Side-chain recognition between an antibody Fv and an HPt domain-containing protein

The target is an HPt domain-containing protein: MLVAQRIESSAFDRPLDLVHLSRQTLGDRHLEREVLSIFRSQARKVLFQLEALTDPSNRLEIAHALNGSAKGVGAWRVATAAEALENAARTGAPVGEPLAVLAECISEVVGEIEDLLTEA

The starting Fv, numbered sequentially along each chain, is: VH: QVQLKQSGPGLVQPGGSLSITCTVSGFKLRHYLIHWVRQSPGKGLEWLGVIDDNGNTHYNTPFTSRLSINKDNSKSQVFFKMNSLQSNDTAIYYCARSLLHPHSGFDYWGQGTLVTVSA VL: DIQMTQSPVILSVSPGERVSFSCRASQSVSIRLHWYQQRTNGSPRLLIKYADALDSGIPSRFSGSGSGTDFTLSINSVESEDIADYYCQQTSDDQLTFGAGTKLELK

Computed backbone of the complex, before any changes:
């Protein structure tokens, strides 16, 4: 019998890649908390903007910026969802599905960040 | 498994108060919004209010003076209270979950609590 | 408040038929429009979110479309388990509202 190879949590299995974040901030916990607080606020604001926009060019620009910020903090699922929204905006495809996925990913990472910032 | 379980049915006299407890499991209460909705033959589905991750509330305007929603994150419980009930408040009352994002739909619902207001 | 108008009130169909449900908003809600199914004695069940995205576990025979004020839910081949009431909901403003519903029944 093949021993079931446990698939270790990958960077994409969690809302936030804390190893990546620690590397990007050189282990500075104060800076990590500050970066996470800024990203949480940005992600909430950007999601509201993306839902209201109808102009593909503006939607693409905002989704692209979120994609970059998400990669910076290690929110890989948010980055992937933002990229899908970029592609839909670029090709004129329906945006409801990628926007729904993005909302879920943002909600997950915001909840994780709230937990991290509330606990010592 | 995500679940929202509501306290059982209520019989309320006119002018009385209604209290319903929604107990959640399978998710952290502070990561989601909890909404309250009622359903009656006369008005259909009617949104009543929401409590957010921080305990802040927002109510449907005509209910603001008689509705109170509170929660206890550590007990995974949301508390719904409505005062001054009259016969047209007879309905099935639901708690329902949404993402922290206020524009999302309600992905999980409680089983409902039938509330009857009788003279 | 944003009024949500659903039509028709009742749809009578045979199994295997395609059916469409209409939902109209009194002002633009962009894509902040969600669809629910409610079977007899059941709680509402989220079917479609953000106008066109299927919720997890929803059969692919369901689809949604629209933006702004006019929205459509479709079932491309009705099954007996689809007999239910269907509601649209807008979440665009701070006063959330539902349509009055459309009942789907078998002929």
């Amino acid at each position: 019998m093949l021993v079931a190879q446990r698939i270790e949590s990958s960077a994409f299995d969690r809302p936030l890649d804390l190893v990546h974040l620690s590397r990007q901030t050189l282990g500075d916990r104060h800076l990590e908390r500050e970066v996470l607080s800024i990203f949480r606020s940005q992600a909430r604001k950007v999601l509201f903007q993306l839902e209201a926009l109808t102009d593909p060019s503006n939607r693409l620009e905002i989704a692209h910026a979120l994609n970059g910020s998400a990669k910076g903090v290690g929110a890989w699922r948010v980055a992937t969802a933002a990229e899908a929204l970029e592609n839909a905006a670029r090709t004129g495809a329906p945006v409801g599905e990628p926007l729904a996925v993005l909302a879920e990913c943002i909600s997950e990472v915001v909840g994780e960040i709230e937990d991290l910032l509330t606990e010592a | 498994q995500v679940q929202l379980k509501q306290s059982g049915p209520g019989l309320v006299q006119p002018g009385g108060s209604l209290s319903i407890t929604c107990t959640v499991s399978g998710f952290k209460l502070r990561h989601y919004l909890i909404h309250w909705v009622r359903q009656s033959p006369g008005k259909g589905l009617e949104w009543l209010g929401v409590i957010d991750d921080n305990g802040n509330t927002h109510y449907n305007t005509p209910f603001t003076s008689r509705l109170s929603i509170n929660k206890d994150n550590s007990k995974s419980q949301v508390f719904f209270k409505m005062n001054s009930l009259q016969s047209n408040d007879t309905a099935i009352y639901y708690c329902a979950r949404s993402l922290l994002h206020p524009h999302s739909g309600f992905d999980y619902w409680g089983q409902g609590t039938l509330v009857t207001v009788s003279a | 408040d944003i009024q949500m108008t659903q039509s028709p009130v009742i749809l009578s169909v045979s199994p295997g038929e395609r059916v469409s449900f209409s939902c109209r908003a009194s002002q633009s809600v962009s894509i902040r429009l969600h669809w629910y199914q409610q079977r007899t004695n059941g709680s509402p069940r989220l079917l479609i979110k953000y106008a066109d995205a299927l919720d997890s576990g929803i059969p692919s025979r369901f689809s949604g479309s629209g933006s702004g004020t006019d929205f459509t839910l479709s079932i491309n081949s009705v099954e007996s388990e689809d007999i239910a009431d269907y509601y649209c909901q807008q979440t665009s403003d701070d006063q959330l509202t539902f349509g009055a519903g459309t009942k789907l029944e078998l002929k």

Every structure and binding effect described here is a computational prediction, not a measurement.

1. The first variant carries heavy-chain R30H and light-chain L54M, and the prediction is essentially no change in binding. Heavy-chain Arg30, in CDR-H1, forms a salt bridge with target Asp115 and a hydrogen bond to target Thr118, whereas histidine offers just a hydrogen bond to Asp115. Light-chain position 54, in CDR-L2, only grazes target Glu97 as either leucine or methionine. The arginine seems dispensable, perhaps because heavy-chain Lys28 also pairs with Asp115. The starting Fv remains the working design.

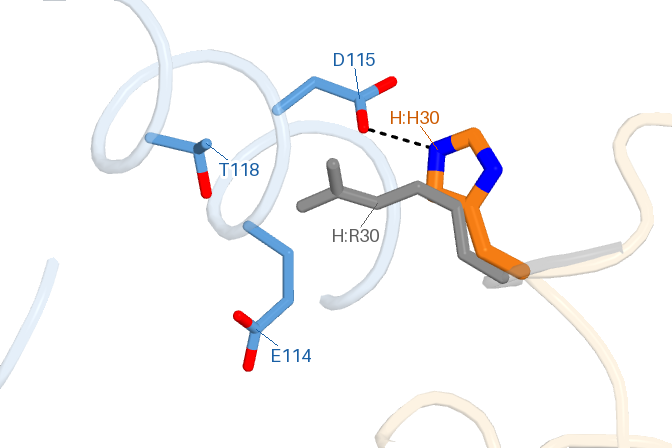
Heavy-chain R30H, with the old side chain in gray, the new one in orange, and target Glu114, Asp115 and Thr118 in blue. Only one of the repeated predictions is pictured each time, with dashes for its possible hydrogen bonds; the text counts only contacts that most of the models share.

2. Given heavy-chain H101R and light-chain Y50W, the variant is expected to fall far short of the working design in binding. Both original residues hydrogen-bond to target Glu51 and lie against it. Heavy-chain His101, in CDR-H3, also touches target Leu47, while light-chain Tyr50, in CDR-L2, covers target Gly96, Ala100 and Ala103. The variant cannot be placed reliably on the target, so its contacts are unknown. Larger side chains may crowd the arrangement around Glu51, but neither edit can be singled out, and neither is kept.

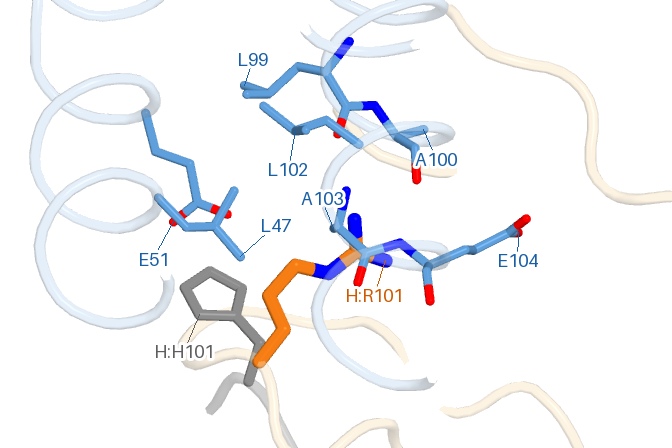
Heavy-chain H101R, overlaid on the working design's pose near target Leu47, Glu51 and Ala103.

3. For heavy-chain H103I with light-chain D52Y, the predicted direction of binding is steeply downward. In the working design, heavy-chain His103 of CDR-H3 rests against target Phe48 and Glu51. Light-chain Asp52 of CDR-L2 lies on target Gly96 and hydrogen-bonds to the backbone of Glu97. No dependable model of the new complex emerges. A branched, nonpolar isoleucine may be a poor neighbor for the glutamate, or tyrosine may be too bulky so near the target backbone. Both edits are dropped.

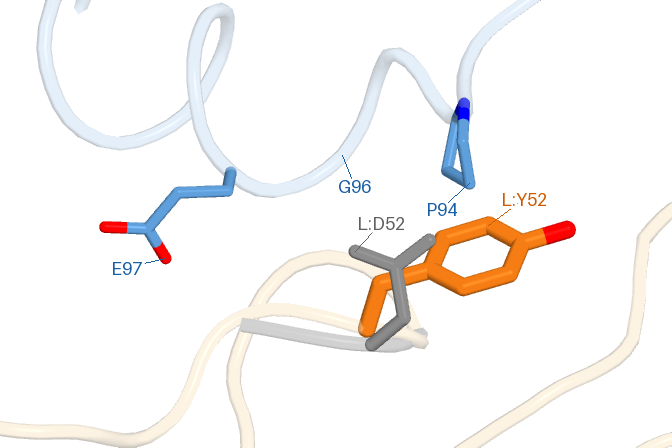
Light-chain D52Y, overlaid on the working design's pose beside target Pro94, Gly96 and Glu97.

4. Next come heavy-chain H31F and light-chain S30Q, and the prediction is greatly reduced binding. Heavy-chain His31, in CDR-H1, sits against target Gly111 and Asp115, hydrogen-bonding to the glycine's backbone and to the aspartate. Light-chain Ser30, in CDR-L1, bonds to the backbone of target Glu51. Phenylalanine keeps a ring but lacks histidine's polar nitrogens, and glutamine holds its polar group farther out than serine does. Lost hydrogen bonds are thus a plausible cause, although the variant's placement is too uncertain to confirm it. The working design stands.

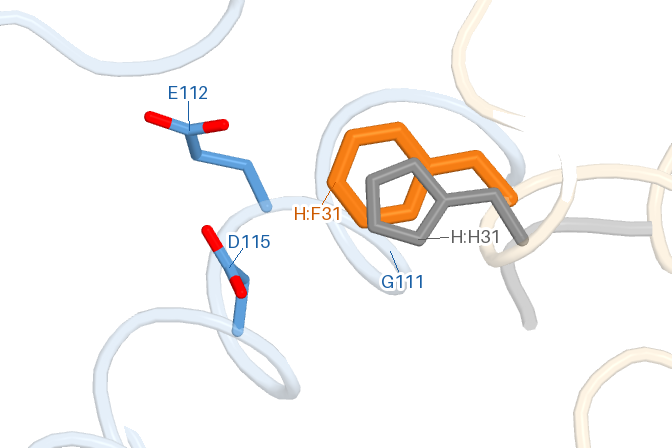
Heavy-chain H31F with target Gly111, Glu112 and Asp115.

5. With heavy-chain L99Y and light-chain Y50V, the variant is expected to bind far less well than the working design. Heavy-chain Leu99, in CDR-H3, fits against a target helix at Ala103, Glu104 and Ser107, where tyrosine may need more room. At light-chain position 50, valine cannot supply the hydrogen bond to target Glu51 and is probably too small to cover the neighboring glycine and alanines. Without a trustworthy bound structure, either explanation remains possible. Neither edit is carried forward.

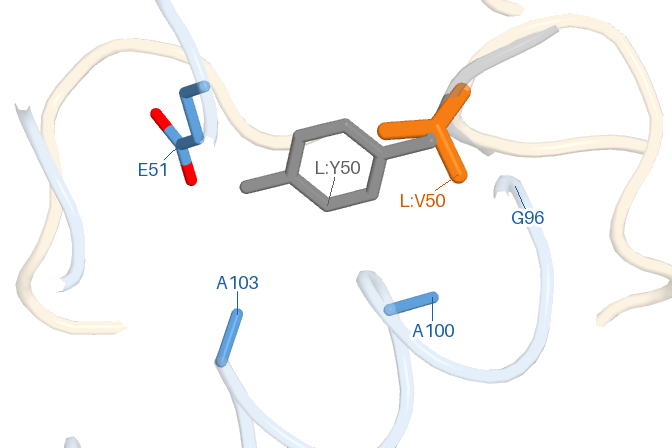
Light-chain Y50V with target Glu51, Gly96, Ala100 and Ala103.

6. Under light-chain Y50F/D52S, computed binding moves sharply downward. Phenylalanine preserves the ring of light-chain Tyr50 but removes the hydroxyl that bonds to target Glu51. Serine shortens the side chain that meets target Gly96 and Glu97 and removes its charge. The modelled variant has no well-defined position on the target. Depriving a partly enclosed carboxylate of a hydrogen-bond donor can be costly, but this pair alone cannot show which edit matters. The working design is unchanged.

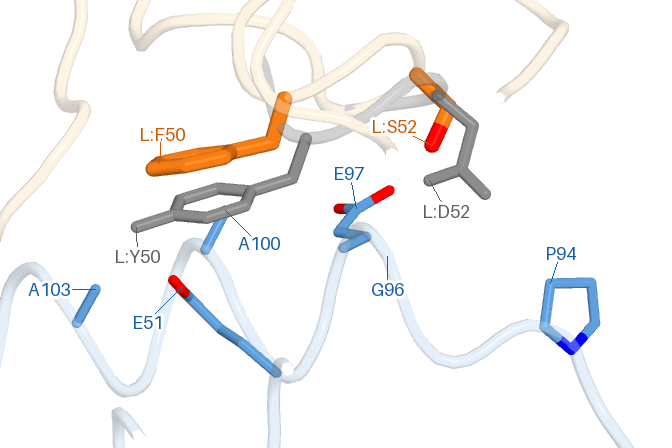
Light-chain Y50F/D52S with target Glu51, Gly96, Glu97, Ala100 and Ala103.

7. Heavy-chain L99Y is now paired with light-chain Y50W, and the prediction is a large loss of binding. The original contacts are those of the leucine with target Ala103, Glu104 and Ser107, and of the tyrosine with target Glu51, Gly96, Ala100 and Ala103. New ones cannot be assigned with confidence. Both edits add bulk near Ala103, and tryptophan places its hydrogen-bond donor differently from tyrosine, so a poor fit is a reasonable inference. Both are set aside.

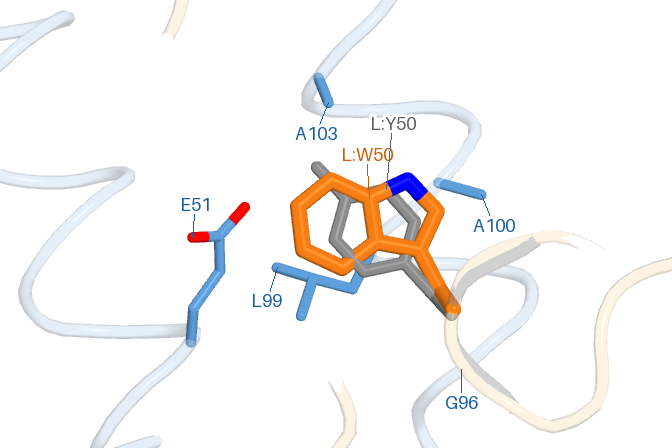
Light-chain Y50W, overlaid on the working design's pose among target Glu51, Gly96, Leu99, Ala100 and Ala103.

8. Given light-chain S30K/L54F, the variant is expected to trail the working design in binding by a wide margin. Light-chain Ser30 reaches the backbone of target Glu51, while light-chain Leu54 merely brushes target Glu97. How the variant would sit is unresolved. Lysine might seem suited to a nearby glutamate, but the existing bond is to the backbone, which may call for a short side chain. That reading also fits variant 4, although a cost from phenylalanine cannot be excluded. Neither edit is retained.

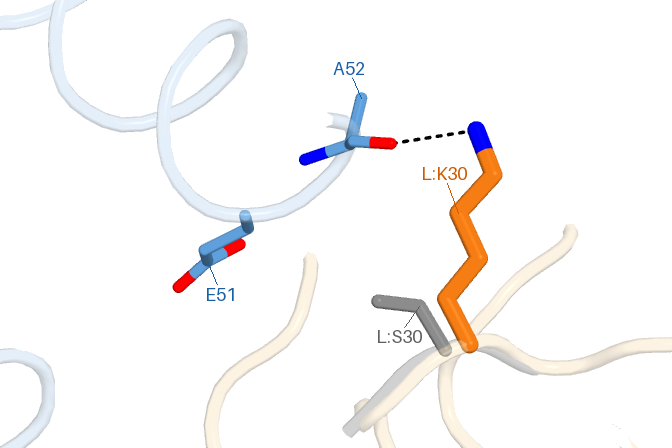
Light-chain S30K with target Glu51 and Ala52.

9. For heavy-chain L100N with light-chain D52S, the predicted direction of binding is upward. Heavy-chain Leu100, in CDR-H3, engages target Ser107 only through a backbone hydrogen bond. Asparagine both bonds to that serine and nestles against it, and its amide plausibly suits the hydroxyl better. Light-chain Ser52 gives up the aspartate's bond to the backbone of target Glu97 and only skims that residue and Gly96. Its presence here suggests that light-chain Y50F is the main liability in variant 6, though neither variant isolates an edit. Both new edits enter the working design.

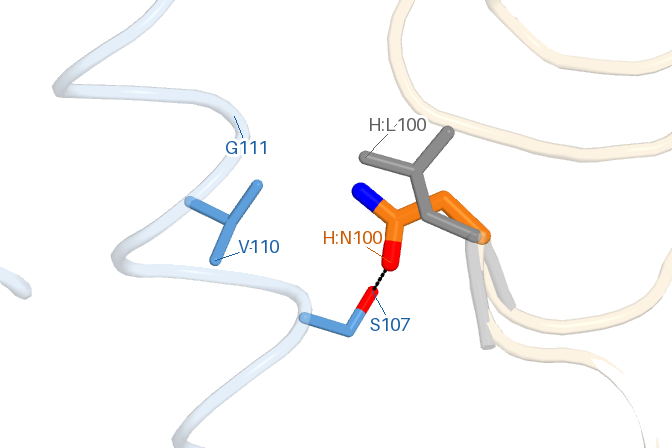
Heavy-chain L100N with target Ser107, Val110 and Gly111.

10. The next variant carries light-chain K49E/S52Y, and the prediction is much weaker binding. Light-chain Lys49, a framework residue, touches target Ala100 and forms a salt bridge with target Glu104, so glutamate would put like charges together. Tyrosine at light-chain position 52 again brings a large ring toward target Gly96 and Glu97, as in variant 3. Repulsion, crowding or both may be responsible, but there is no credible bound model to distinguish them. The edits are discarded.

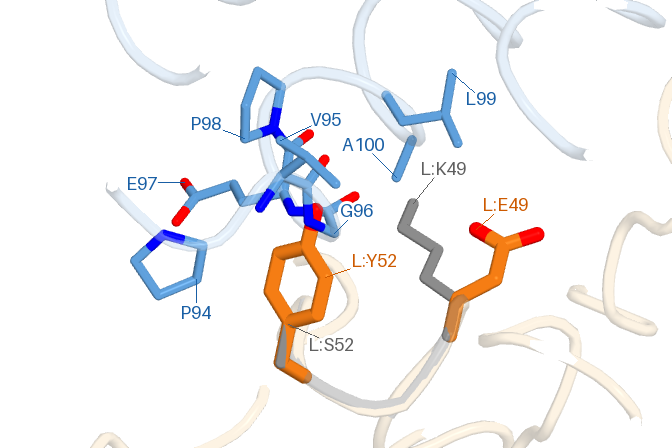
Light-chain K49E/S52Y, overlaid on the working design's pose along target Pro94 to Ala100.

11. With light-chain I31L/A53G, the variant is expected to surpass the working design in binding. In CDR-L1, Ile31 rests on target Leu99, whereas leucine makes only glancing contact with target Glu51, Arg59, Val95 and Leu99. In CDR-L2, glycine loosens the contact that Ala53 makes with target Glu97. Elsewhere, light-chain Ser52 gains a hydrogen bond to the backbone of target Gly96, and heavy-chain His101 loses its packing against target Glu51. Glycine may let the loop settle into the new bond, but these mixed changes do not fully explain the gain. Both edits are carried forward.

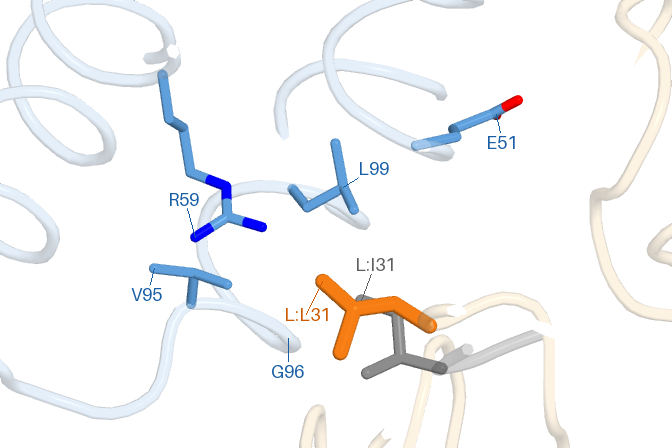
Light-chain I31L with target Glu51, Arg59, Val95, Gly96 and Leu99.

12. Under heavy-chain H103N and light-chain L96H, computed binding moves upward. Heavy-chain Asn103 lies against target Phe48 and Glu51, just as the histidine does. Light-chain position 96, in CDR-L3, has no persistent contact with the target before or after the edit. The contacts therefore leave the improvement unexplained, and neither edit can take the credit alone. This variant becomes the working design.

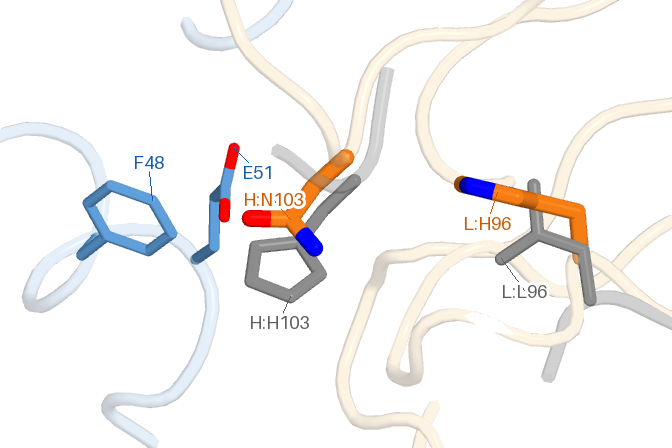
Heavy-chain H103N and light-chain L96H with target Phe48 and Glu51.

13. Heavy-chain H31R/L99F comes next, and the prediction is reduced binding. Arg31 stays against target Gly111 and forms salt bridges with target Glu112 and Asp115, but lacks histidine's bond to the Gly111 backbone. Heavy-chain Lys28 meanwhile loses its own bridge to Asp115. Phe99 keeps the leucine's contacts with target Glu104 and Ser107 but not Ala103, and heavy-chain Asn103 trades its contact with target Phe48 for a hydrogen bond to Glu51. The new charge pairs apparently do not make up for the altered fit, and the edits are not kept.

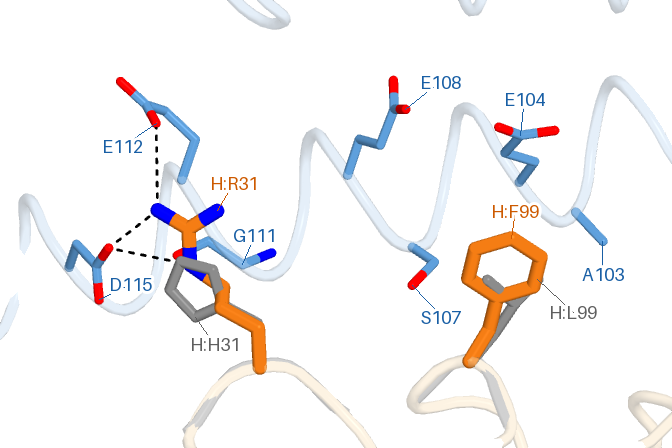
Heavy-chain H31R/L99F with target Ala103, Glu104, Ser107, Gly111, Glu112 and Asp115.

14. Given heavy-chain H58N/L99F, the variant is expected to fall short of the working design in binding. Position 58, in CDR-H2, makes no lasting target contact with either side chain. Phe99 meets target Ala103, Glu104 and Ser107, as leucine does, yet heavy-chain Asn103 again leaves target Phe48 and bonds to Glu51. The recurrence suggests that the shared L99F edit disturbs CDR-H3, which would also fit the results with tyrosine there. The working design is retained.

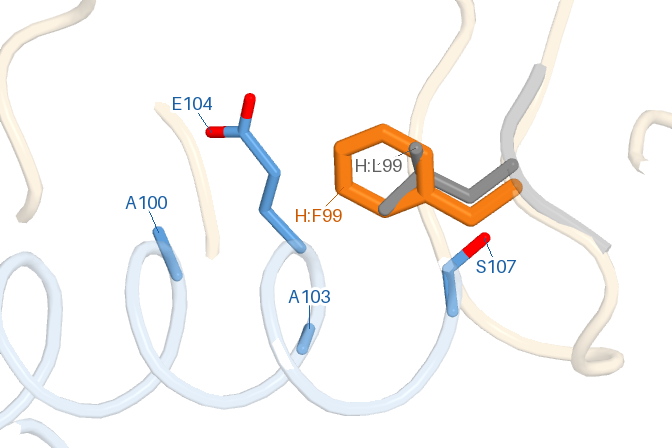
Heavy-chain L99F with target Ala100, Ala103, Glu104 and Ser107.

The best design overall is variant 12, which carries heavy-chain L100N/H103N and light-chain I31L/D52S/A53G/L96H. It is predicted to bind far better than the starting Fv, and its interface is modelled with confidence.

Its sequence is: VH: QVQLKQSGPGLVQPGGSLSITCTVSGFKLRHYLIHWVRQSPGKGLEWLGVIDDNGNTHYNTPFTSRLSINKDNSKSQVFFKMNSLQSNDTAIYYCARSLNHPNSGFDYWGQGTLVTVSA VL: DIQMTQSPVILSVSPGERVSFSCRASQSVSLRLHWYQQRTNGSPRLLIKYASGLDSGIPSRFSGSGSGTDFTLSINSVESEDIADYYCQQTSDDQHTFGAGTKLELK

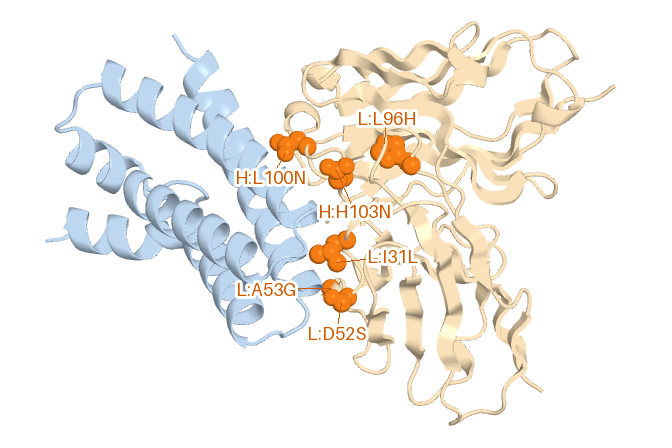
The whole final complex, with the target in pale blue, the binder in pale orange, and the side chains that differ from the start as orange spheres.

The predictions favor a binder that surrounds target Glu51 with polar partners. Heavy-chain His101 and light-chain Tyr50 supply hydrogen bonds, light-chain Arg32 supplies a salt bridge, and light-chain Ser30 and Leu31 bond to its backbone. Beside it, heavy-chain His101, Pro102 and Asn103 cover target Phe48. Along the helical surface from target Ala103 to Asp115, the favored heavy-chain side chains are an aliphatic leucine at 99, a small amide at 100 and a hydrogen-bonding ring at 31, with Lys28 and Arg30 offering positive charge to Asp115. Near target Gly96 and Glu97, the predictions favor small residues at light-chain positions 52 and 53.

Because the edits come in pairs, the cautions are inferences. The predictions disfavor aromatic bulk at heavy-chain 99 or light-chain 52, long side chains at light-chain 30, negative charge at light-chain 49, and the replacements tried for light-chain Tyr50 and heavy-chain His31 and His101. Although this surface is acidic, close fit and well-placed hydrogen bonds appear to count for more than added positive charge.